Client: The target is an HTH cro/C1-type domain-containing protein, with this sequence: MMNIIIQRAIDIAGSQKKLADLCGVAQPTVWRWLHGGGIDARYVMKIVSATNGKLKPADIRPDLAQLLEANNTVA
The starting antibody Fv, numbered sequentially along each chain, is: VH: EVQLVESGGGLVQPGGSLRLSCATSGFTFEDYAMSWVRQPPGKALEWLGFIGNKEDFGTTEYSASVKGRFSISRDNSQSILYLQMNTLRAEDSATYYCARSRGDYDIHAYWGQGTSVTVSS VL: DIVMTQSPSSLAVSAGEKVTMSCKSSQSFGEDKYAYLAIAWYQQKPGQSPKLLIYWLSERHSGVPDRFTGSGSGTDFTLTINGVQAEDLAVYYCKQYYGRSTFGGGTKLELK

The predicted pose of the binder on its target:
């Protein structure tokens, strides 16, 4: 089952390889994110930056939404 | 110009098999995810599945209605998409469309004209 | 699989009128304020193949007139045509693509 938020991030970045480059990971890591492999919290802000803020931290890791909202307000 | 042309449709008996082809041109085929969608006469569209692009390693996904009976494959060297349909039933009668994504996703930006499949005893 | 229910099944309007049609999903896709909505809309004119209108809920595909807008949240999604024109005679389908894609049953738009 594909991760829809990563599909969106890939669409914005242009390809899995381009998203991987922007996040400082290998392309197979993005493939695993897309295909249900989970996303380590340390990459959340890199994905946000790679999408120029179109995606928000809580979009990528909604299970961390309370923590993310308590510490960050994104305009 | 982007072109998608389906072929291989026809009349088949229940329990039979068909292989549909989708010949493509006007774009770099291996860069795009491809999908199959069908439409029974006078009915709604039904998504059947997709196959990812080369970067996605050709990952496939199928609807529950056809999983185990249908198989999607692609030949990137010839720019052809295939749908292998096995164990056909009357409810599989439809116009079958191939579609090209916007990229490696299931957003159908370009569609073929369709090929008709009739499953009848 | 997620069922997409469209309403009405058909409607007839005069040219220039505003049209709104509904698409409702059988399941929530997660918390509404944090999920991106993988909702697309397709137009199928009589005798033609479908065409993409809207993707990611509200983004218009290249060449789609701005009279077409997509919106919604939660399980409720809408396509709006602001000032219907004669060429808009078609069946409109919504589709979700969160996992295995599913189409709605369609809304047939007719002109009076």
């Amino acid at each position: 089952m594909m991760n829809i938020i990563i599909q969106r991030a890939i669409d914005i970045a242009g390809s899995q390889k381009k998203l991987a480059d922007l996040c400082g990971v290998a392309q197979p890591t993005v493939w695993r994110w897309l295909h249900g492999g989970g996303i380590d919290a340390r990459y959340v802000m890199k994905i946000v930056s790679a999408t120029n803020g179109k995606l928000k931290p809580a979009d990528i890791r909604p299970d961390l939404a309370q923590l993310l909202e308590a510490n960050n307000t994104v305009a | 110009e982007v072109q998608l042309v389906e072929s291989g449709g026809g009349l088949v008996q229940p329990g039979g098999s068909l292989r549909l082809s989708c010949a493509t041109s006007g774009f770099t085929f291996e860069d795009y995810a491809m999908s199959w969608v069908r439409q029974p006469p006078g009915k709604a569209l039904e998504w059947l599945g997709f196959i990812g692009n080369k970067e996605d390693f050709g990952t496939t996904e199928y609807s529950a209605s056809v999983k185990g009976r249908f198989s999607i494959s692609r030949d990137n060297s010839q720019s052809i998409l295939y749908l292998q349909m096995n164990t056909l039933r009357a409810e599989d009668s439809a116009t079958y469309y191939c579609a090209r994504s916007r990229g490696d996703y299931d957003i159908h930006a370009y569609w073929g004209q369709g090929t008709s499949v009739t499953v009848s005893s | 699989d997620i069922v997409m229910t469209q309403s009405p099944s058909s409607l007839a309007v005069s040219a220039g009128e505003k049209v709104t049609m509904s698409c409702k999903s059988s399941q929530s896709f997660g918390e509404d304020k944090y999920a991106y909505l993988a909702i697309a809309w397709y137009q199928q004119k009589p005798g033609q193949s479908p065409k993409l209108l809207i993707y990611w809920l509200s983004e218009r595909h290249s060449g789609v007139p701005d009279r077409f807008t997509g919106s919604g949240s939660g399980t409720d999604f809408t396509l709006t045509i602001n000032g219907v024109q004669a060429e808009d005679l078609a069946v409109y389908y919504c589709k979700q693509y969160y996992g295995r894609s599913t189409f709605g049953g369609g809304t047939k738009l007719e002109l009076k």

Consultant: All structures and binding outcomes here come from computation rather than experiment.

Client: What does heavy E55Q do?

Consultant: Predicted affinity decreases sharply. In CDR-H2, heavy E55 hydrogen-bonds to the backbone of target Q16 and K17 and lies against Q16 and Q27. With glutamine, the model finds no reliable binding mode. The shape is similar, so the likely loss is the charged carboxylate, a strong acceptor for backbone NH groups.

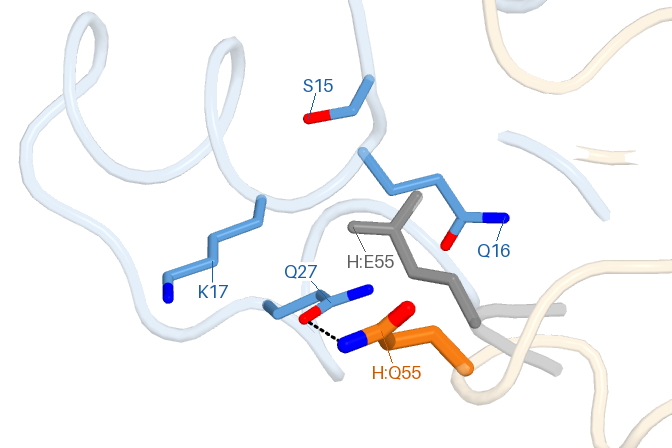
Heavy E55Q near target Q16, K17 and Q27, with the old side chain gray, the new one orange and target residues blue. Each close-up shows one of several predicted models, with close polar atoms joined by dashes; the discussion ignores those that don't recur across predictions.

Client: And heavy D56E, next door?

Consultant: That is predicted to be beneficial, and it becomes the current lead. The aspartate hydrogen-bonds to target Q16, W31 and H35, while glutamate keeps only Q16 and H35. A few other CDR-H2 contacts go, but heavy D104 gains a hydrogen bond to target Q7, and light W56 settles against target D11. The longer acid may let the whole interface sit better.

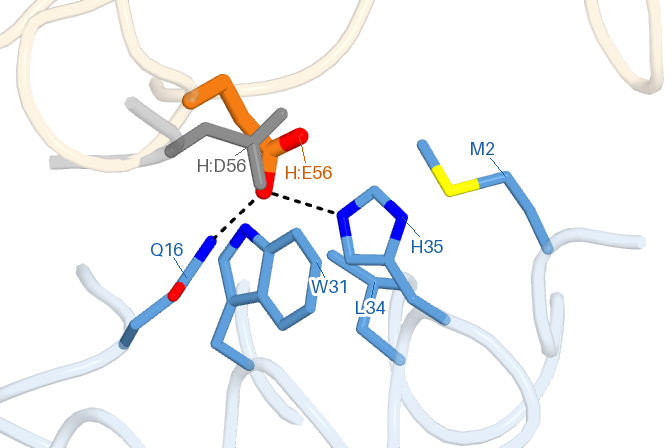
Heavy D56E with target Q16, W31 and H35.

Client: What about light A35G?

Consultant: It is predicted to be strongly deleterious, leaving no dependable pose. Light A35, in CDR-L1, only grazes target I4, so its contacts hardly explain this. Glycine may make the loop too flexible.

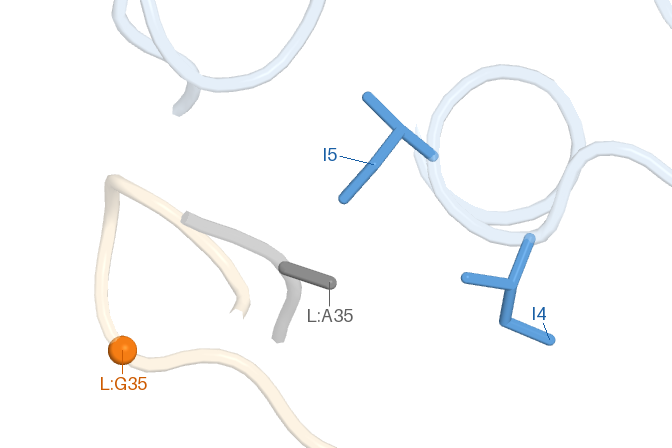
Light A35G, overlaid on the earlier design's pose, near target I4 and I5.

Client: How does heavy F57I fare?

Consultant: There is a large decrease in predicted affinity. Heavy F57 in CDR-H2 rests against target W31, and with isoleucine the complex cannot be modelled confidently. A branched side chain may be a poor substitute for a flat ring beside that tryptophan.

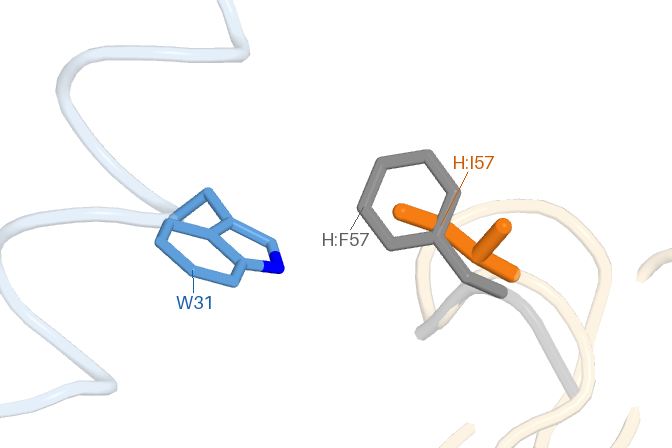
Heavy F57I beside target W31.

Client: Suppose heavy G52E and light A35I go in together?

Consultant: Predicted affinity decreases steeply, and no convincing pose emerges. Heavy G52 in CDR-H2 has no consistent target contact, and light A35 just brushes target I4. Either larger side chain could distort its loop, but the two effects cannot be separated.

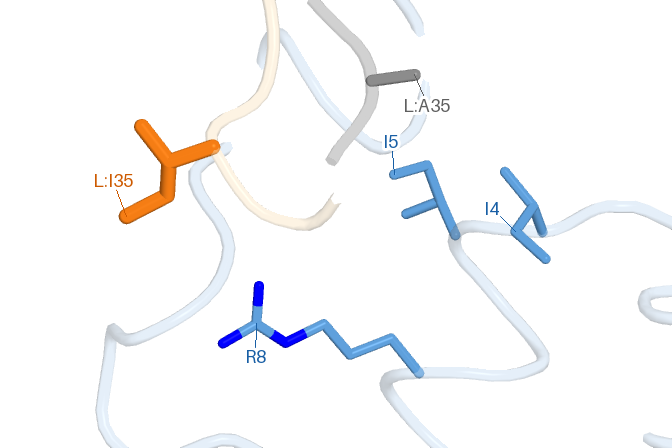
Light A35I, overlaid on the earlier design's pose, near target I4, I5 and R8.

Client: What happens with heavy Y105N, light Y34L and light W56D?

Consultant: This design is predicted to be highly deleterious. In the current lead, heavy Y105 covers target I4 and Q7, and light Y34 meets P62. Light W56, in CDR-L2, spreads over target I4, Q7, R8 and D11 and hydrogen-bonds to D11. The variant has no trustworthy pose. Losing so much aromatic surface, or bringing an acid near D11, could be responsible, though no single swap can be blamed.

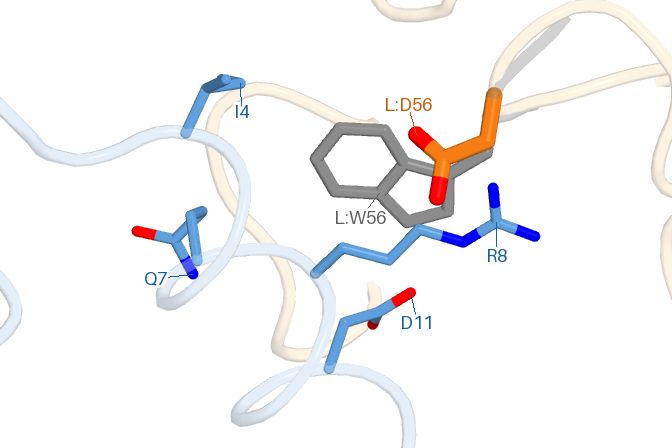
Light W56D, overlaid on the earlier design's pose, with target I4, Q7, R8 and D11.

Client: And heavy Y105I alone?

Consultant: Predicted affinity increases, making this the current lead. The CDR-H3 tyrosine lies against target I4 and Q7, whereas isoleucine contacts Q7 and D11. Light Y34 gains a hydrogen bond to target D59, while heavy D104 loses its bond to Q7. The ring is evidently dispensable, and a compact side chain may fit this helix face better.

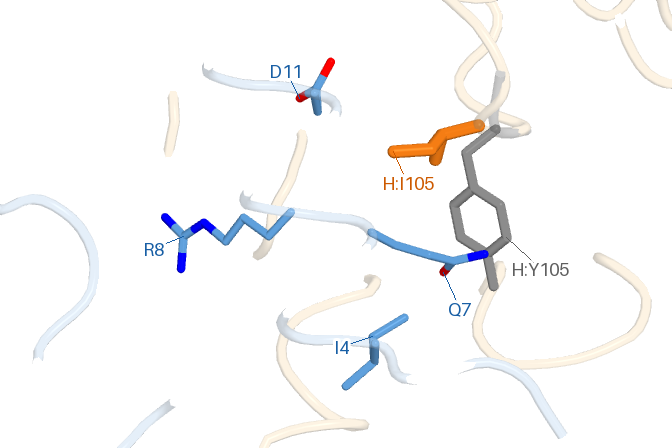
Heavy Y105I with target I4, Q7 and D11.

Client: What do heavy G103V and light E31N do as a pair?

Consultant: They are predicted to be beneficial, and both carry forward. Heavy G103 in CDR-H3 has no steady contact, but valine nestles against target D11 and G14, where the glycine's lack of a side chain presumably leaves room. Light 31 stays off the target either way. Heavy D104 loses a hydrogen bond to target Q16, and light W56 loses some packing with D11. Valine is the more visible explanation, but it is not tested alone.

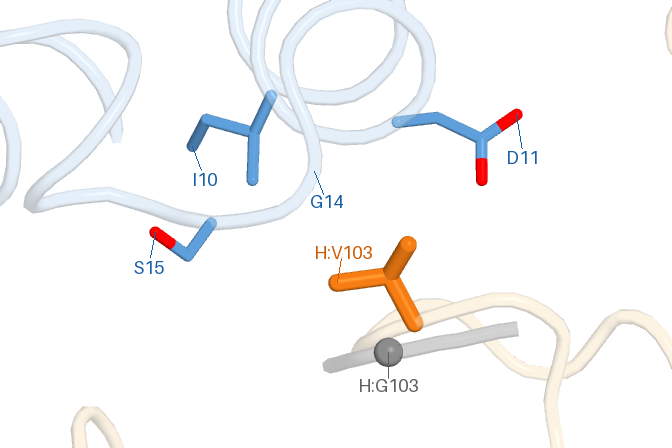
Heavy G103V near target D11 and G14.

Client: How about heavy D104N, heavy H108N and light E59D?

Consultant: The trio increases predicted affinity and becomes the current lead. Heavy D104 only skims target Q7, I10 and Q16, while asparagine hydrogen-bonds to Q7 and leans on I10. A neutral amide may suit that partly nonpolar spot. In CDR-L2, light D59 keeps the glutamate's salt bridges to target R8 and K54, though not its packing against K54. Heavy 108 makes no steady contact before or after. The credit belongs to the set.

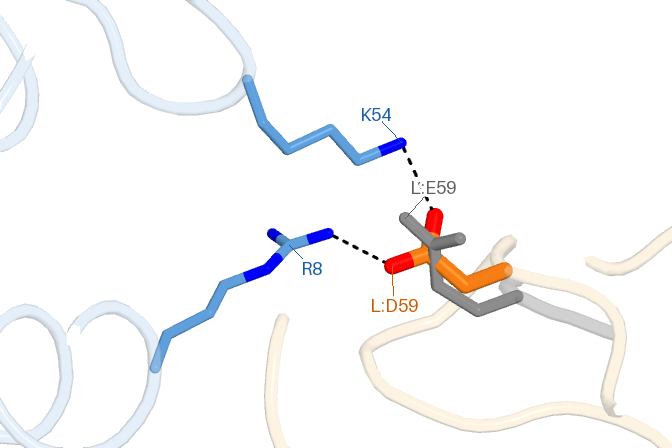
Light E59D with target R8 and K54.

Client: What comes of heavy R102W with light Y34V?

Consultant: Predicted affinity decreases greatly. Tryptophan at heavy 102 still touches target D11 but cannot form the arginine's salt bridge. Light Y34 spans target I5, A58, D59 and P62, and valine holds none of them. Hydrogen bonds from heavy N104 to target Q7 and from light W56 to D11 also disappear. Both swaps remove plausible anchors, so either could matter.

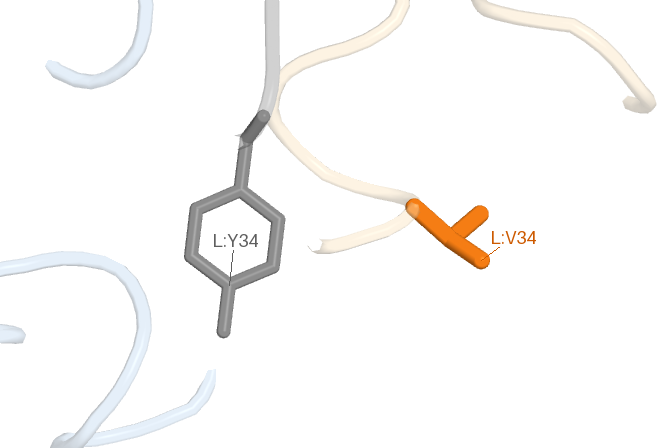
Light Y34V, with the old binder overlaid on the new pose and no target residue close enough to draw.

Client: And heavy E56R with heavy V103I?

Consultant: Together they are predicted to be severely deleterious. Arginine gives up the glutamate's hydrogen bonds to target Q16 and H35 and lies against M2 instead. Isoleucine keeps target G14 but loses D11, and heavy N104 lets go of Q7 and I10. The charge reversal is the likelier cause, although the extra bulk at heavy 103 may contribute.

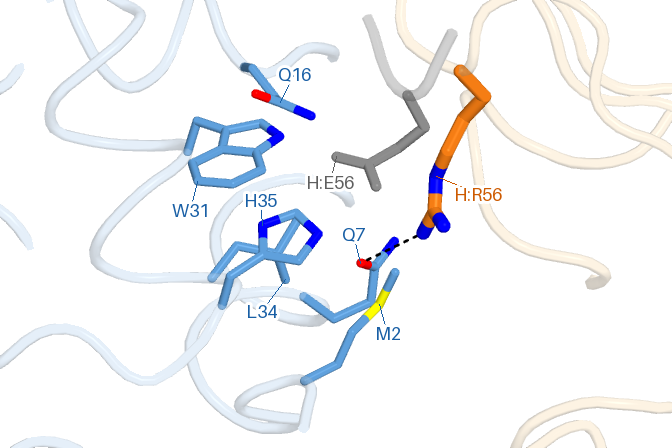
Heavy E56R with target M2, Q16 and H35.

Client: What about heavy E55I, light D32A and light Y98F?

Consultant: Predicted affinity decreases. Isoleucine cannot make the glutamate's hydrogen bonds to the backbone of target Q16 and K17, and only brushes Q16, Q27 and W31. Light 32 has no steady contact in either form, and light F98 in CDR-L3 meets target I4 as tyrosine does. Alongside heavy E55Q, this suggests the carboxylate matters, though the contacts do not explain why this loss is milder.

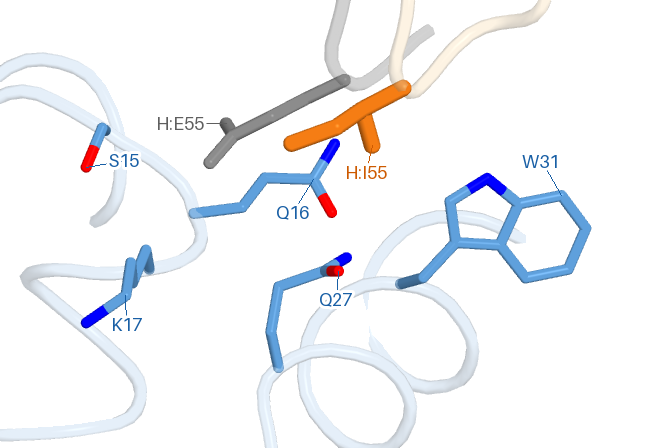
Heavy E55I near target Q16, K17, Q27 and W31.

Client: How does heavy I105D do?

Consultant: It is predicted to be deleterious. Aspartate still touches target Q7, but it places a negative charge close to D11, and neighboring heavy N104 loses its hold on Q7 and I10. Repulsion between the acids is the probable reason.

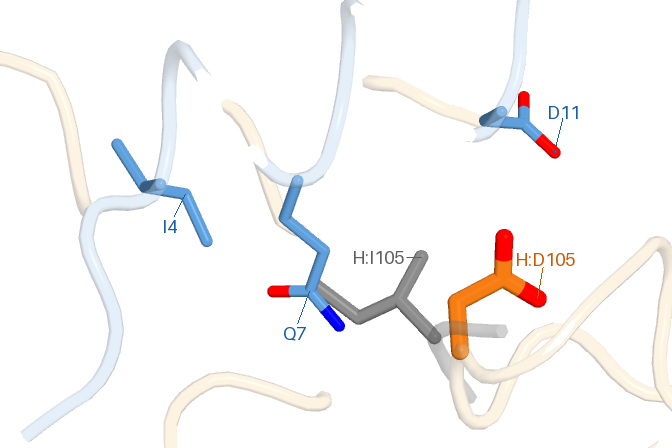
Heavy I105D with target Q7 and D11.

Client: And light Y98R?

Consultant: The swap is predicted to be neutral, so the current lead stays. Arginine lies against target I4 as tyrosine does, presumably through its long aliphatic stem. CDR-L1 trades contacts: light A35 gains target R8 and D59 and light Y36 gains I4, while light Y34 loses I5 and D59 and light A38 loses I4.

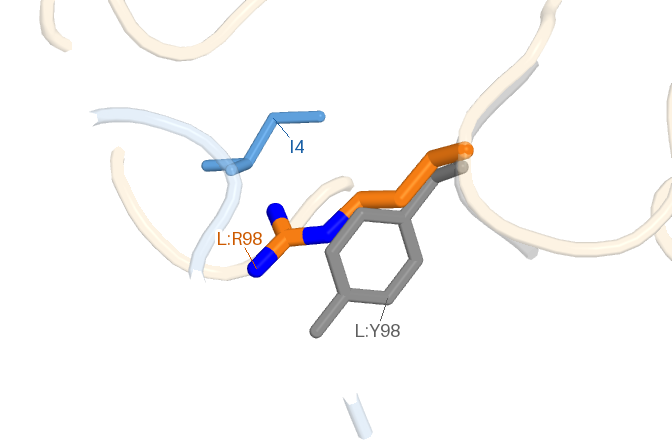
Light Y98R beside target I4.

Client: What happens with heavy F57E, N104S and I105S?

Consultant: Predicted affinity is essentially unchanged, and the swaps are not kept. Heavy F57 only grazes target W31 in the current lead, and glutamate makes no steady contact, so the ring is not essential in this setting. Heavy S104 keeps target Q7 and I10 and adds backbone hydrogen bonds with Q7 and D11, while heavy S105 also bonds to D11. However, the heavy R102 salt bridge and light W56 hydrogen bond to D11 vanish. Gains and losses appear to cancel.

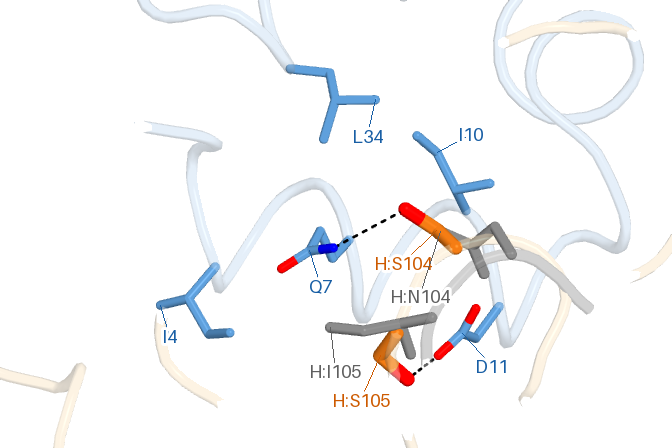
Heavy N104S and I105S with target Q7, I10 and D11.

Client: Which design is best overall?

Consultant: The one carrying heavy D56E, G103V, D104N, Y105I and H108N with light E31N and E59D. Its predicted affinity is far above the start, and its modelled interface is confident.
Its sequence is: VH: EVQLVESGGGLVQPGGSLRLSCATSGFTFEDYAMSWVRQPPGKALEWLGFIGNKEEFGTTEYSASVKGRFSISRDNSQSILYLQMNTLRAEDSATYYCARSRVNIDINAYWGQGTSVTVSS VL: DIVMTQSPSSLAVSAGEKVTMSCKSSQSFGNDKYAYLAIAWYQQKPGQSPKLLIYWLSDRHSGVPDRFTGSGSGTDFTLTINGVQAEDLAVYYCKQYYGRSTFGGGTKLELK

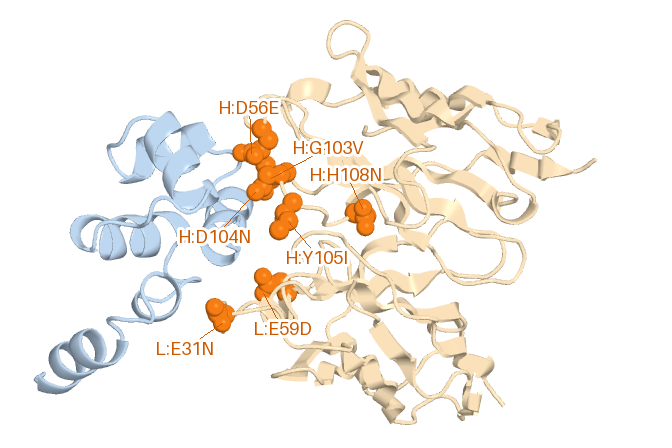
The final complex, with the target pale blue, the binder pale orange and side chains that differ from the start as orange spheres.

Client: So what does this target want from a binder?

Consultant: The predictions favor acids in two places: glutamates at heavy 55 and 56, facing the backbone of target Q16 and K17 and the side chains of Q16 and H35, and an acid at light 59, between target R8 and K54.

Along the target helix from I4 to D11, they favor arginine at heavy 102 and tryptophan at light 56, both engaging D11, with compact, uncharged residues at heavy 103 to 105. Light Y34 covers the patch around target P62, while light 98 can meet I4 with either a ring or a long chain. Several of these preferences rest on combined swaps, so they are tentative.

The predictions argue against removing the heavy 55 carboxylate, reversing the charge at heavy 56, placing an acid beside target D11, or stripping the aromatics from light 34 and 56. They also disfavor isoleucine at heavy 57 and replacing light A35, slight as that alanine's contact is.